User: My target is a DUF4440 domain-containing protein from Bacteroidota, possibly just one domain of it.

Target sequence: MKYLFSLLILCASYQAQAQSADEKGVKTVIDQLFTAMRTGDTALLAASFAPAAMMQTIVQKNDGSVVVRTDAVSGFVTSVGKPHPDVYDERISYEAIHIDGNLAAAWTPYLFYIGSKFSHCGVNSFQLVKISGEWKIQYIIDTRRKDNCIVK

Starting minibinder: QPLSELGQDILDRDARMVEEAPDEEVDRTYEILAAGYLFDLHNEFGVYDEEEFKEALRELKEEYERRRQ

Modelled complex:
């Protein structure tokens, strides 16, 4: 009985530490994405994505209809690397992170700034995969709006 | 007042980059770079919605035409 309780405590501690390490890894690659955007570091930006990763944006038109636009990761990387006058500064919070083995999902409310000027806000919905021990972004879809921002 | 403060900052930054262009291509280079940046702001980064982007492009073209006179 004593050894059974000790084994249960050790297993729970190990699982909690493994979950914490994966959560840290997910936050690391997502934070890396936005650091690369702020610095124009295209190599770091591209390294944040899994092979064949996809980006999408939800657009609500003035008539209330909803369209989903697909954006190429390579185009996004190119645009971050072009000369531009102001820093692309996306500020996020981690509202939720869910992990199942080599799959993760993250829900990150955001505020987007061009230099010091507020532009818009929304939420990023991330899907991530662990490949060769490293978390990579497989999919992003976001919303964009000028008001009713989620602030923390 | 069709251009936002942000739109004007973009045009000023592009004017500085155009300074490096050959003299005979300055105005064309300026318009191409500025339009590309406005498109990135609209498409990649969501700074402009579709109507704001169209207005920013129109103002850019009007500025280019004024500079050619």

What is the site like?

Advisor: It combines the target's aromatic Phe76, Tyr88 and Phe112 with Ile114, a loop from Lys82 to Asp86, and charged strand residues such as Lys117 and Arg144. All structures and binding outcomes here are computed predictions, not measurements.

User: Call the best design so far the parent. Does mutating tyrosine 37 to histidine, asparagine 43 to arginine and glutamate 44 to glycine make it stronger or weaker?

Advisor: Weaker, by prediction. In the parent, Tyr37 rests against target His84, Pro85 and Tyr88, while the backbones of Asn43 and Glu44 hydrogen-bond to target Arg69 and Arg144. The variant has no reliable placement, and no single mutation can be blamed.

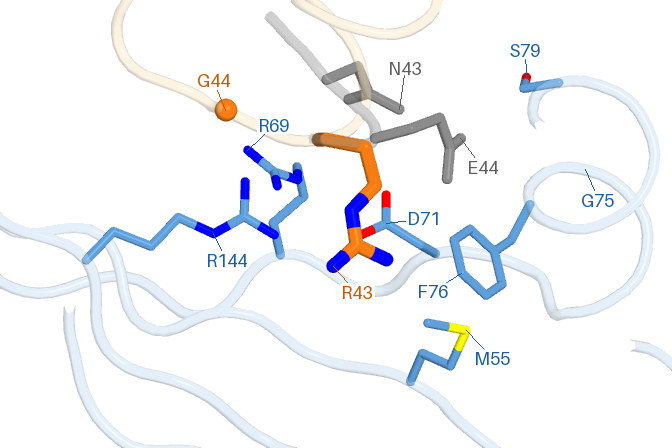
Asparagine 43 to arginine and glutamate 44 to glycine, with old side chains gray, new ones orange and target residues, including Arg69 and Arg144, blue. Here and below, any dashes link polar atoms that lie close in one sampled model; the text goes by what most predictions agree on, which may be fewer bonds.

User: Should glutamate 5 to alanine, arginine 13 to glutamate and leucine 41 to phenylalanine go into affinity maturation?

Advisor: No; together they are predicted to undermine binding. The parent's Glu5 has no stable contact, Arg13 lies against target Pro85, and Leu41 grazes target Tyr88 and Ile114. The new pose is uncertain, though target Asp86 might repel a glutamate at 13.

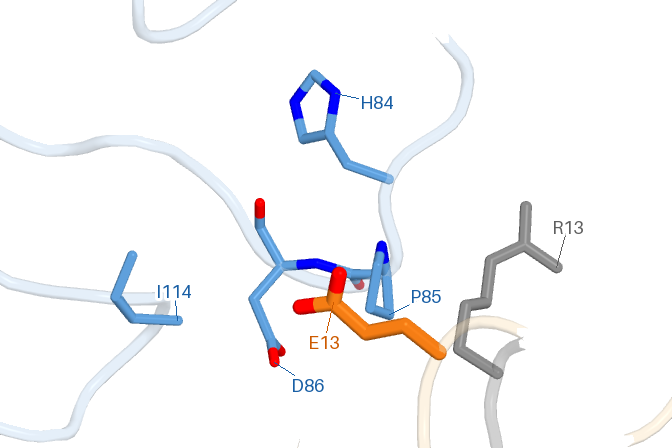
Arginine 13 to glutamate, overlaid on the parent's pose near target Pro85 and Asp86.

User: Explain what glutamate 44 to valine does.

Advisor: It impairs predicted binding. Binder Glu44 touches target Ser79 and sits near the like-charged Asp71. Valine should relieve that repulsion, yet the variant cannot be placed confidently, so the contacts leave this unexplained.

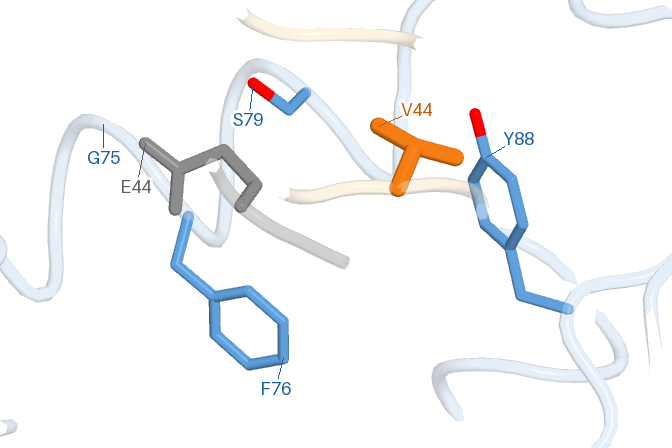
Glutamate 44 to valine, overlaid on the parent's pose near target Phe76 and Ser79.

User: Would valine 47 to tryptophan be preferred over the parent?

Advisor: No, the parent is expected to bind better. Its loop residue Val47 nestles against target Phe112 and Ile114. The variant lacks a dependable pose, perhaps because tryptophan is too bulky there.

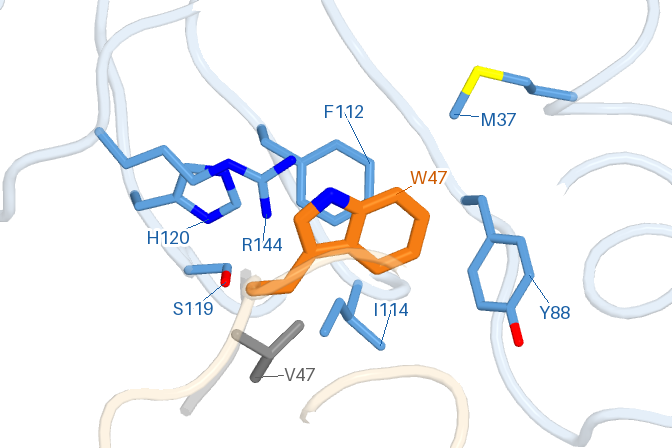
Valine 47 to tryptophan, with target Phe112 and Ile114.

User: For glutamate 44 to methionine, which way does binding move?

Advisor: Upward in the prediction, making this the new parent. Binder Met44 keeps the backbone hydrogen bond to target Arg144 and now lies against Asp71 and Phe76. Losing the charge may help, but cannot be the whole explanation, since valine also loses it.

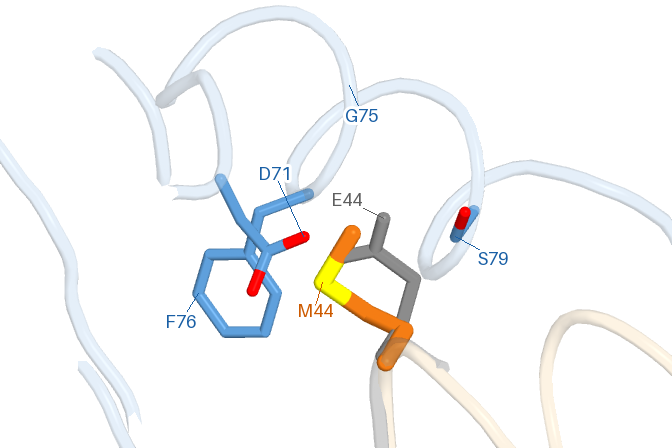
Glutamate 44 to methionine, with target Asp71 and Phe76.

User: Does lysine 54 to arginine help or hurt?

Advisor: It hurts predicted binding badly. Lys54, on the binder's third helix, has no lasting target contact, so the interface does not explain why this conservative swap leaves the pose uncertain.

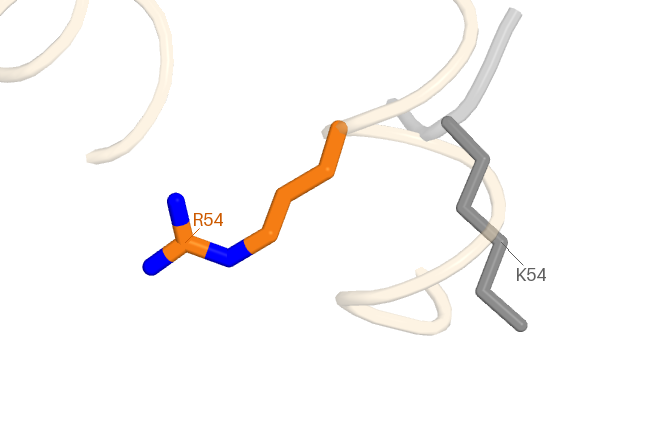
Lysine 54 to arginine, overlaid on the parent's pose, with no target residue close enough to draw.

User: Is a variant with arginine 16 to lysine, alanine 35 to glycine and methionine 44 to valine stronger or weaker?

Advisor: Far stronger, as modelled, and it becomes the parent. Binder positions 16 and 35 make no steady contact before or after, while Val44 retains target Phe76 and the backbone bond to Arg144. The pose shifts: binder Leu6 reaches target Lys117 and Ser119, and binder Asp9 forms a salt bridge with that lysine. Binder Phe45 loses target Met37, Ser79 and Val80. Engaging the first helix may explain the gain, but no mutation earns credit alone.

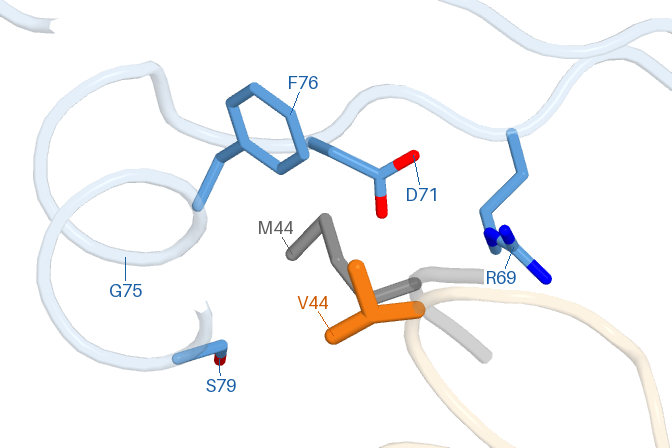
Methionine 44 to valine, with target Asp71 and Phe76.

User: Should the reversal, valine 44 to methionine, go forward?

Advisor: It is optional; predicted binding is about the same, so valine stays. Both residues touch target Phe76 and bond to Arg144 through the backbone, although binder Phe45 loses target Phe76 in this variant. Valine alone therefore seems not to explain the previous gain.

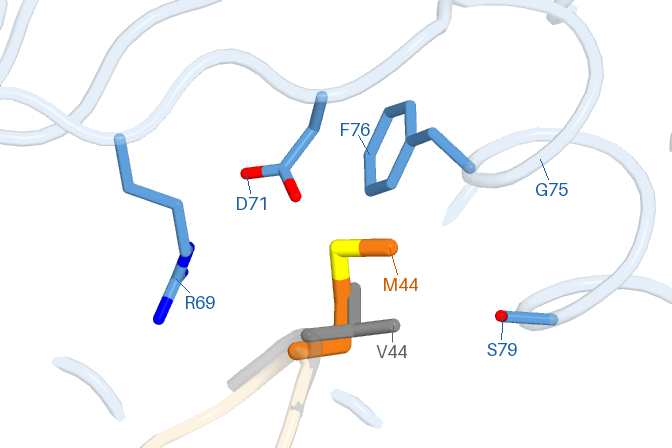
Valine 44 to methionine, with target Asp71 and Phe76.

User: What do arginine 13 to serine, glycine 35 to lysine and phenylalanine 39 to glutamate do?

Advisor: They greatly impair computed binding. Binder position 13 loses target Pro85 and a salt bridge to Asp86, while positions 35 and 39 remain without stable contacts. Binder Met17, Ile32 and Leu33 also release the target loop's prolines. Those losses plausibly outweigh new packing by binder Val44 and Phe45.

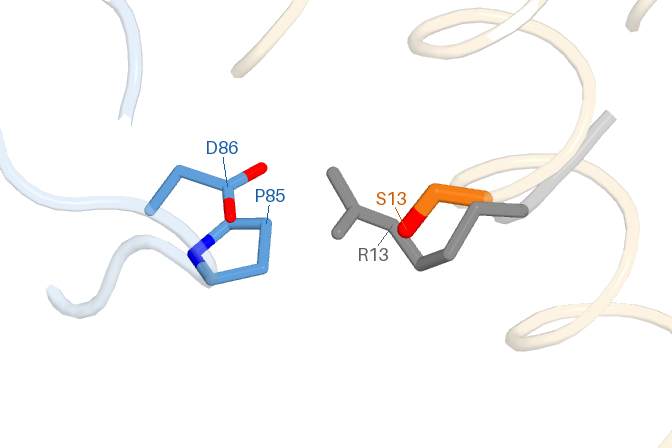
Arginine 13 to serine, with target Pro85 and Asp86.

User: Would tyrosine 37 to phenylalanine be preferable?

Advisor: No, the parent is predicted to bind far better. Its Tyr37 lies against target His84, Pro85, Asp86 and Tyr88 and hydrogen-bonds to Asp86. Phenylalanine lacks only the hydroxyl, yet gives no trustworthy pose, suggesting that this bond matters.

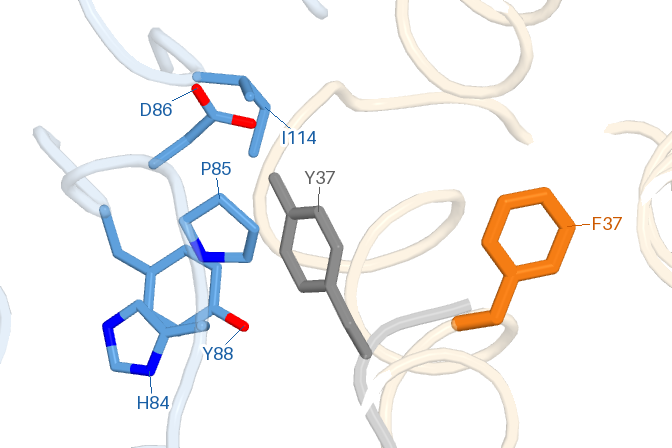
Tyrosine 37 to phenylalanine, overlaid on the parent's pose near target Asp86 and Tyr88.

User: Which way does isoleucine 32 to valine move binding?

Advisor: Neither way, by prediction, so the parent stays. The shorter side chain still reaches target Pro83, and binder Met17 loses target Pro85 at no apparent cost.

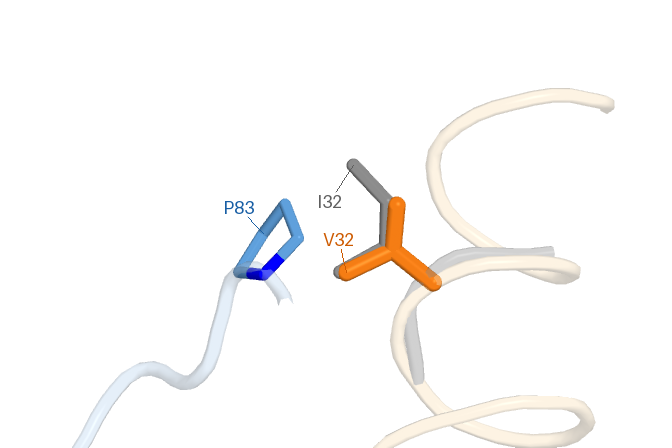
Isoleucine 32 to valine, with target Pro83.

User: Does aspartate 9 to threonine help or hurt?

Advisor: It hurts modelled binding severely. Neutral threonine cannot replace the salt bridge from binder Asp9 to target Lys117, which may be why the variant finds no convincing pose.

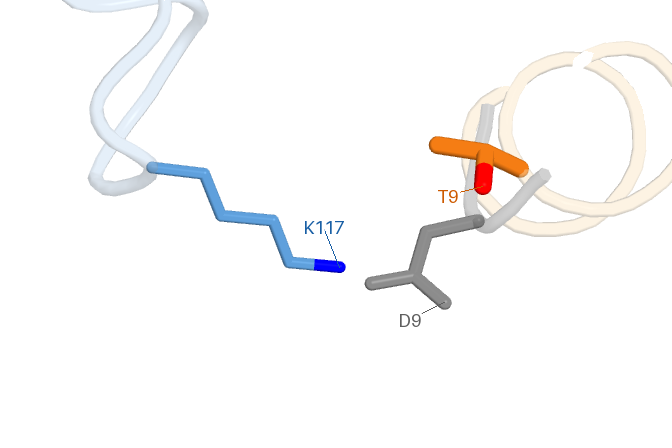
Aspartate 9 to threonine, overlaid on the parent's pose near target Lys117.

User: Is the aspartate 14 to serine variant stronger or weaker?

Advisor: Stronger, by prediction, and it becomes the parent. Binder Asp14 only brushes target Pro85, Ser14 has no steady contact, and binder Arg13 stops touching that proline. These contacts do not explain the improvement.

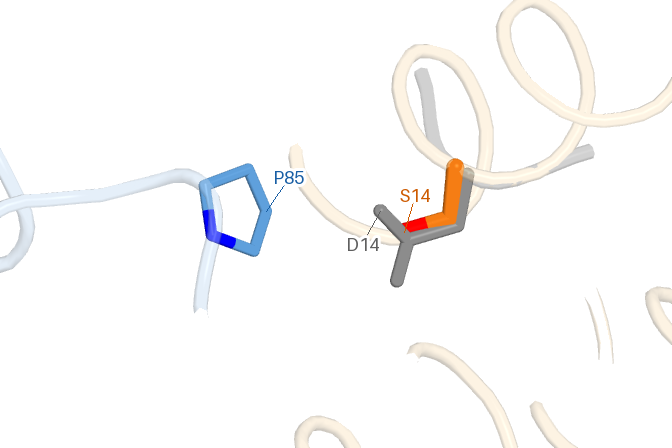
Aspartate 14 to serine, with target Pro85.

User: Should aspartate 9 to glycine, tyrosine 37 to leucine and leucine 41 to aspartate go forward?

Advisor: No; they are expected to undermine binding heavily, and the pose becomes unreliable. They remove the partners of target Lys117 and Asp86 at binder positions 9 and 37, and put a charge where binder Leu41 meets the target's nonpolar Ile114. Any of these could contribute.

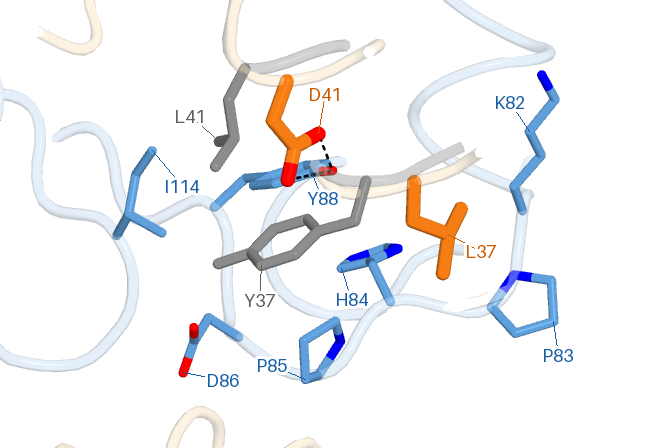
Tyrosine 37 to leucine and leucine 41 to aspartate, with target Asp86, Tyr88 and Ile114.

User: Explain what methionine 17 to lysine does.

Advisor: It leaves predicted binding essentially unchanged and is not kept. Binder Met17 rests on target Pro85, which lysine only skims. New contacts elsewhere, including backbone hydrogen bonds from binder Asn43 and Phe45 to target Arg69 and His120, may compensate.

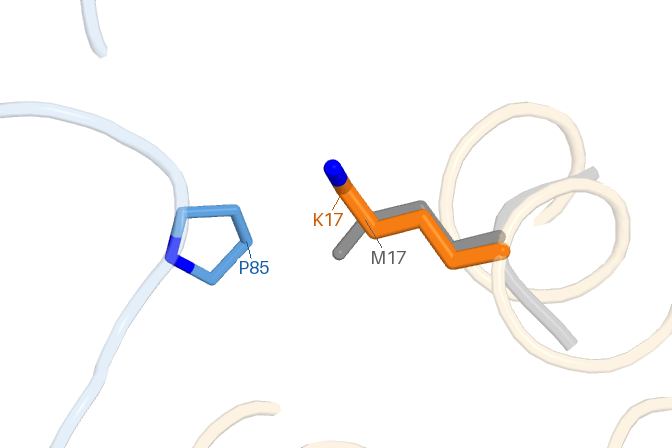
Methionine 17 to lysine, with target Pro85.

User: Would isoleucine 32 to valine be preferred on the current parent?

Advisor: No; neither is predicted to bind better, so isoleucine stays. Both touch target Pro83, suggesting that the extra carbon adds little.

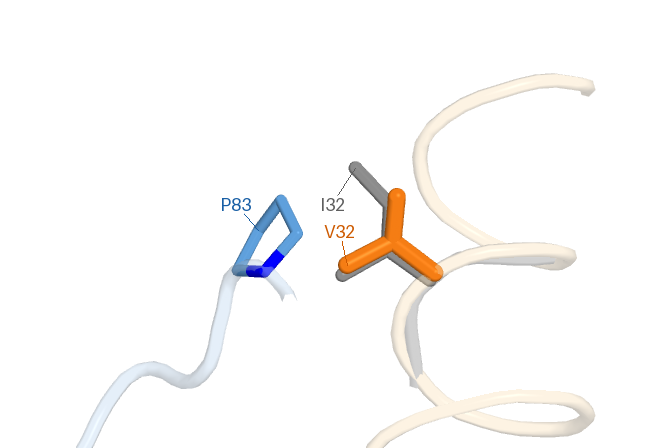
Isoleucine 32 to valine, beside target Pro83.

User: For aspartate 40 to arginine, which way does binding go?

Advisor: Sharply downward, as computed. Binder Asp40 hydrogen-bonds to target Ser79 and pairs with Lys82. Arginine still touches both and bonds to the backbone of target Pro83, but replaces the salt bridge with like charges, a likely penalty. Binder Ile32, Leu33 and Tyr37 also lose some packing against the target loop.

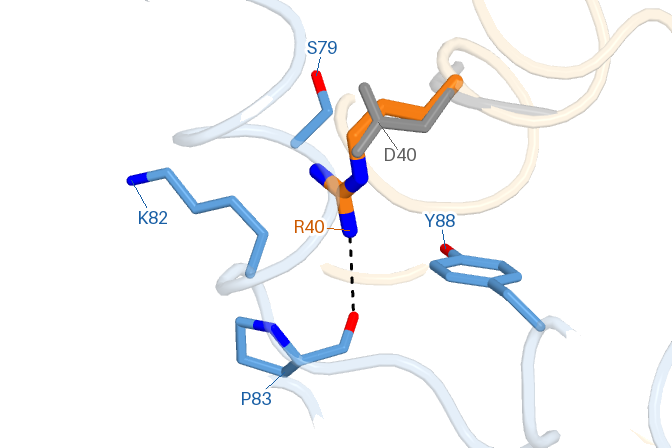
Aspartate 40 to arginine, with target Ser79, Lys82 and Pro83.

User: Does isoleucine 10 to lysine help or hurt?

Advisor: It hurts greatly in the prediction. Binder Ile10 sits against target Ile114, and the variant cannot be placed with confidence. A charged side chain probably suits that hydrophobic contact poorly.

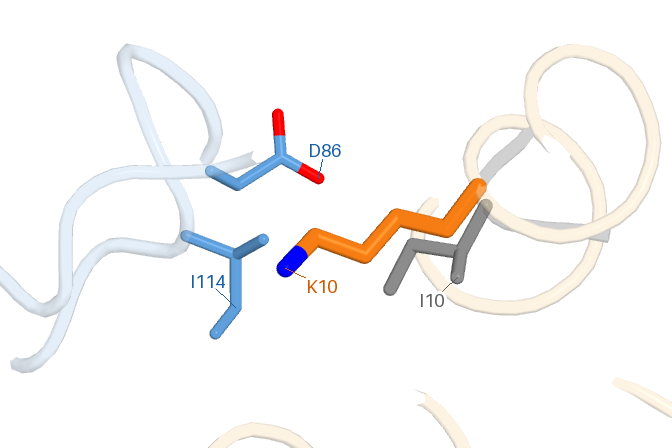
Isoleucine 10 to lysine, overlaid on the parent's pose near target Asp86 and Ile114.

User: Which design is best overall?

Advisor: The one carrying aspartate 14 to serine, arginine 16 to lysine, alanine 35 to glycine and glutamate 44 to valine. It is predicted to bind far better than the start, with a confidently modelled interface.

Final sequence: QPLSELGQDILDRSAKMVEEAPDEEVDRTYEILAGGYLFDLHNVFGVYDEEEFKEALRELKEEYERRRQ

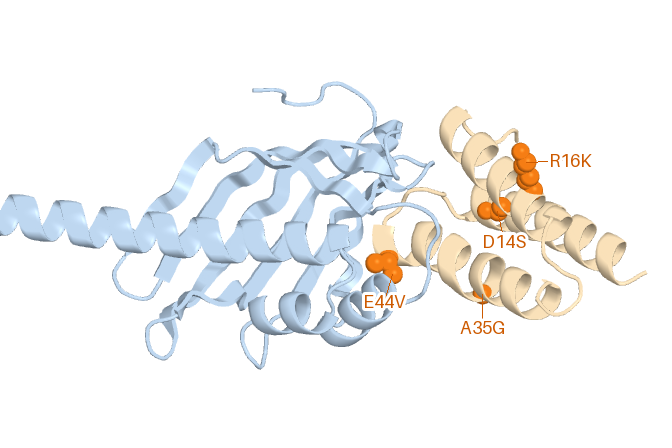
The whole final complex, with the target pale blue, the binder pale orange and side chains that differ from the start as orange spheres.

User: What does this target want from a binder?

Advisor: The predictions favor complementary charges: binder Asp9 and Asp40 facing target Lys117 and Lys82, and probably binder Arg13 facing target Asp86, though no variant isolates it. At binder position 37 they favor tyrosine, offering both a ring for packing and a hydroxyl for target Asp86.

They also favor hydrophobic side chains: binder Ile10, Leu41 and Val47 around target Ile114, and binder Phe45, never mutated, against target Phe76, Tyr88 and Phe112. After the pose shift, binder position 44 accepts valine or methionine, and positions 17 and 32 tolerate the swaps tried.

The predictions argue against removing or reversing those charges, dropping the tyrosine hydroxyl, putting charge against target Ile114, or placing tryptophan at binder position 47. Context matters too: valine 44 fares differently in different parents, and binder positions with little or no contact, such as 14 and 54, can still change predicted binding.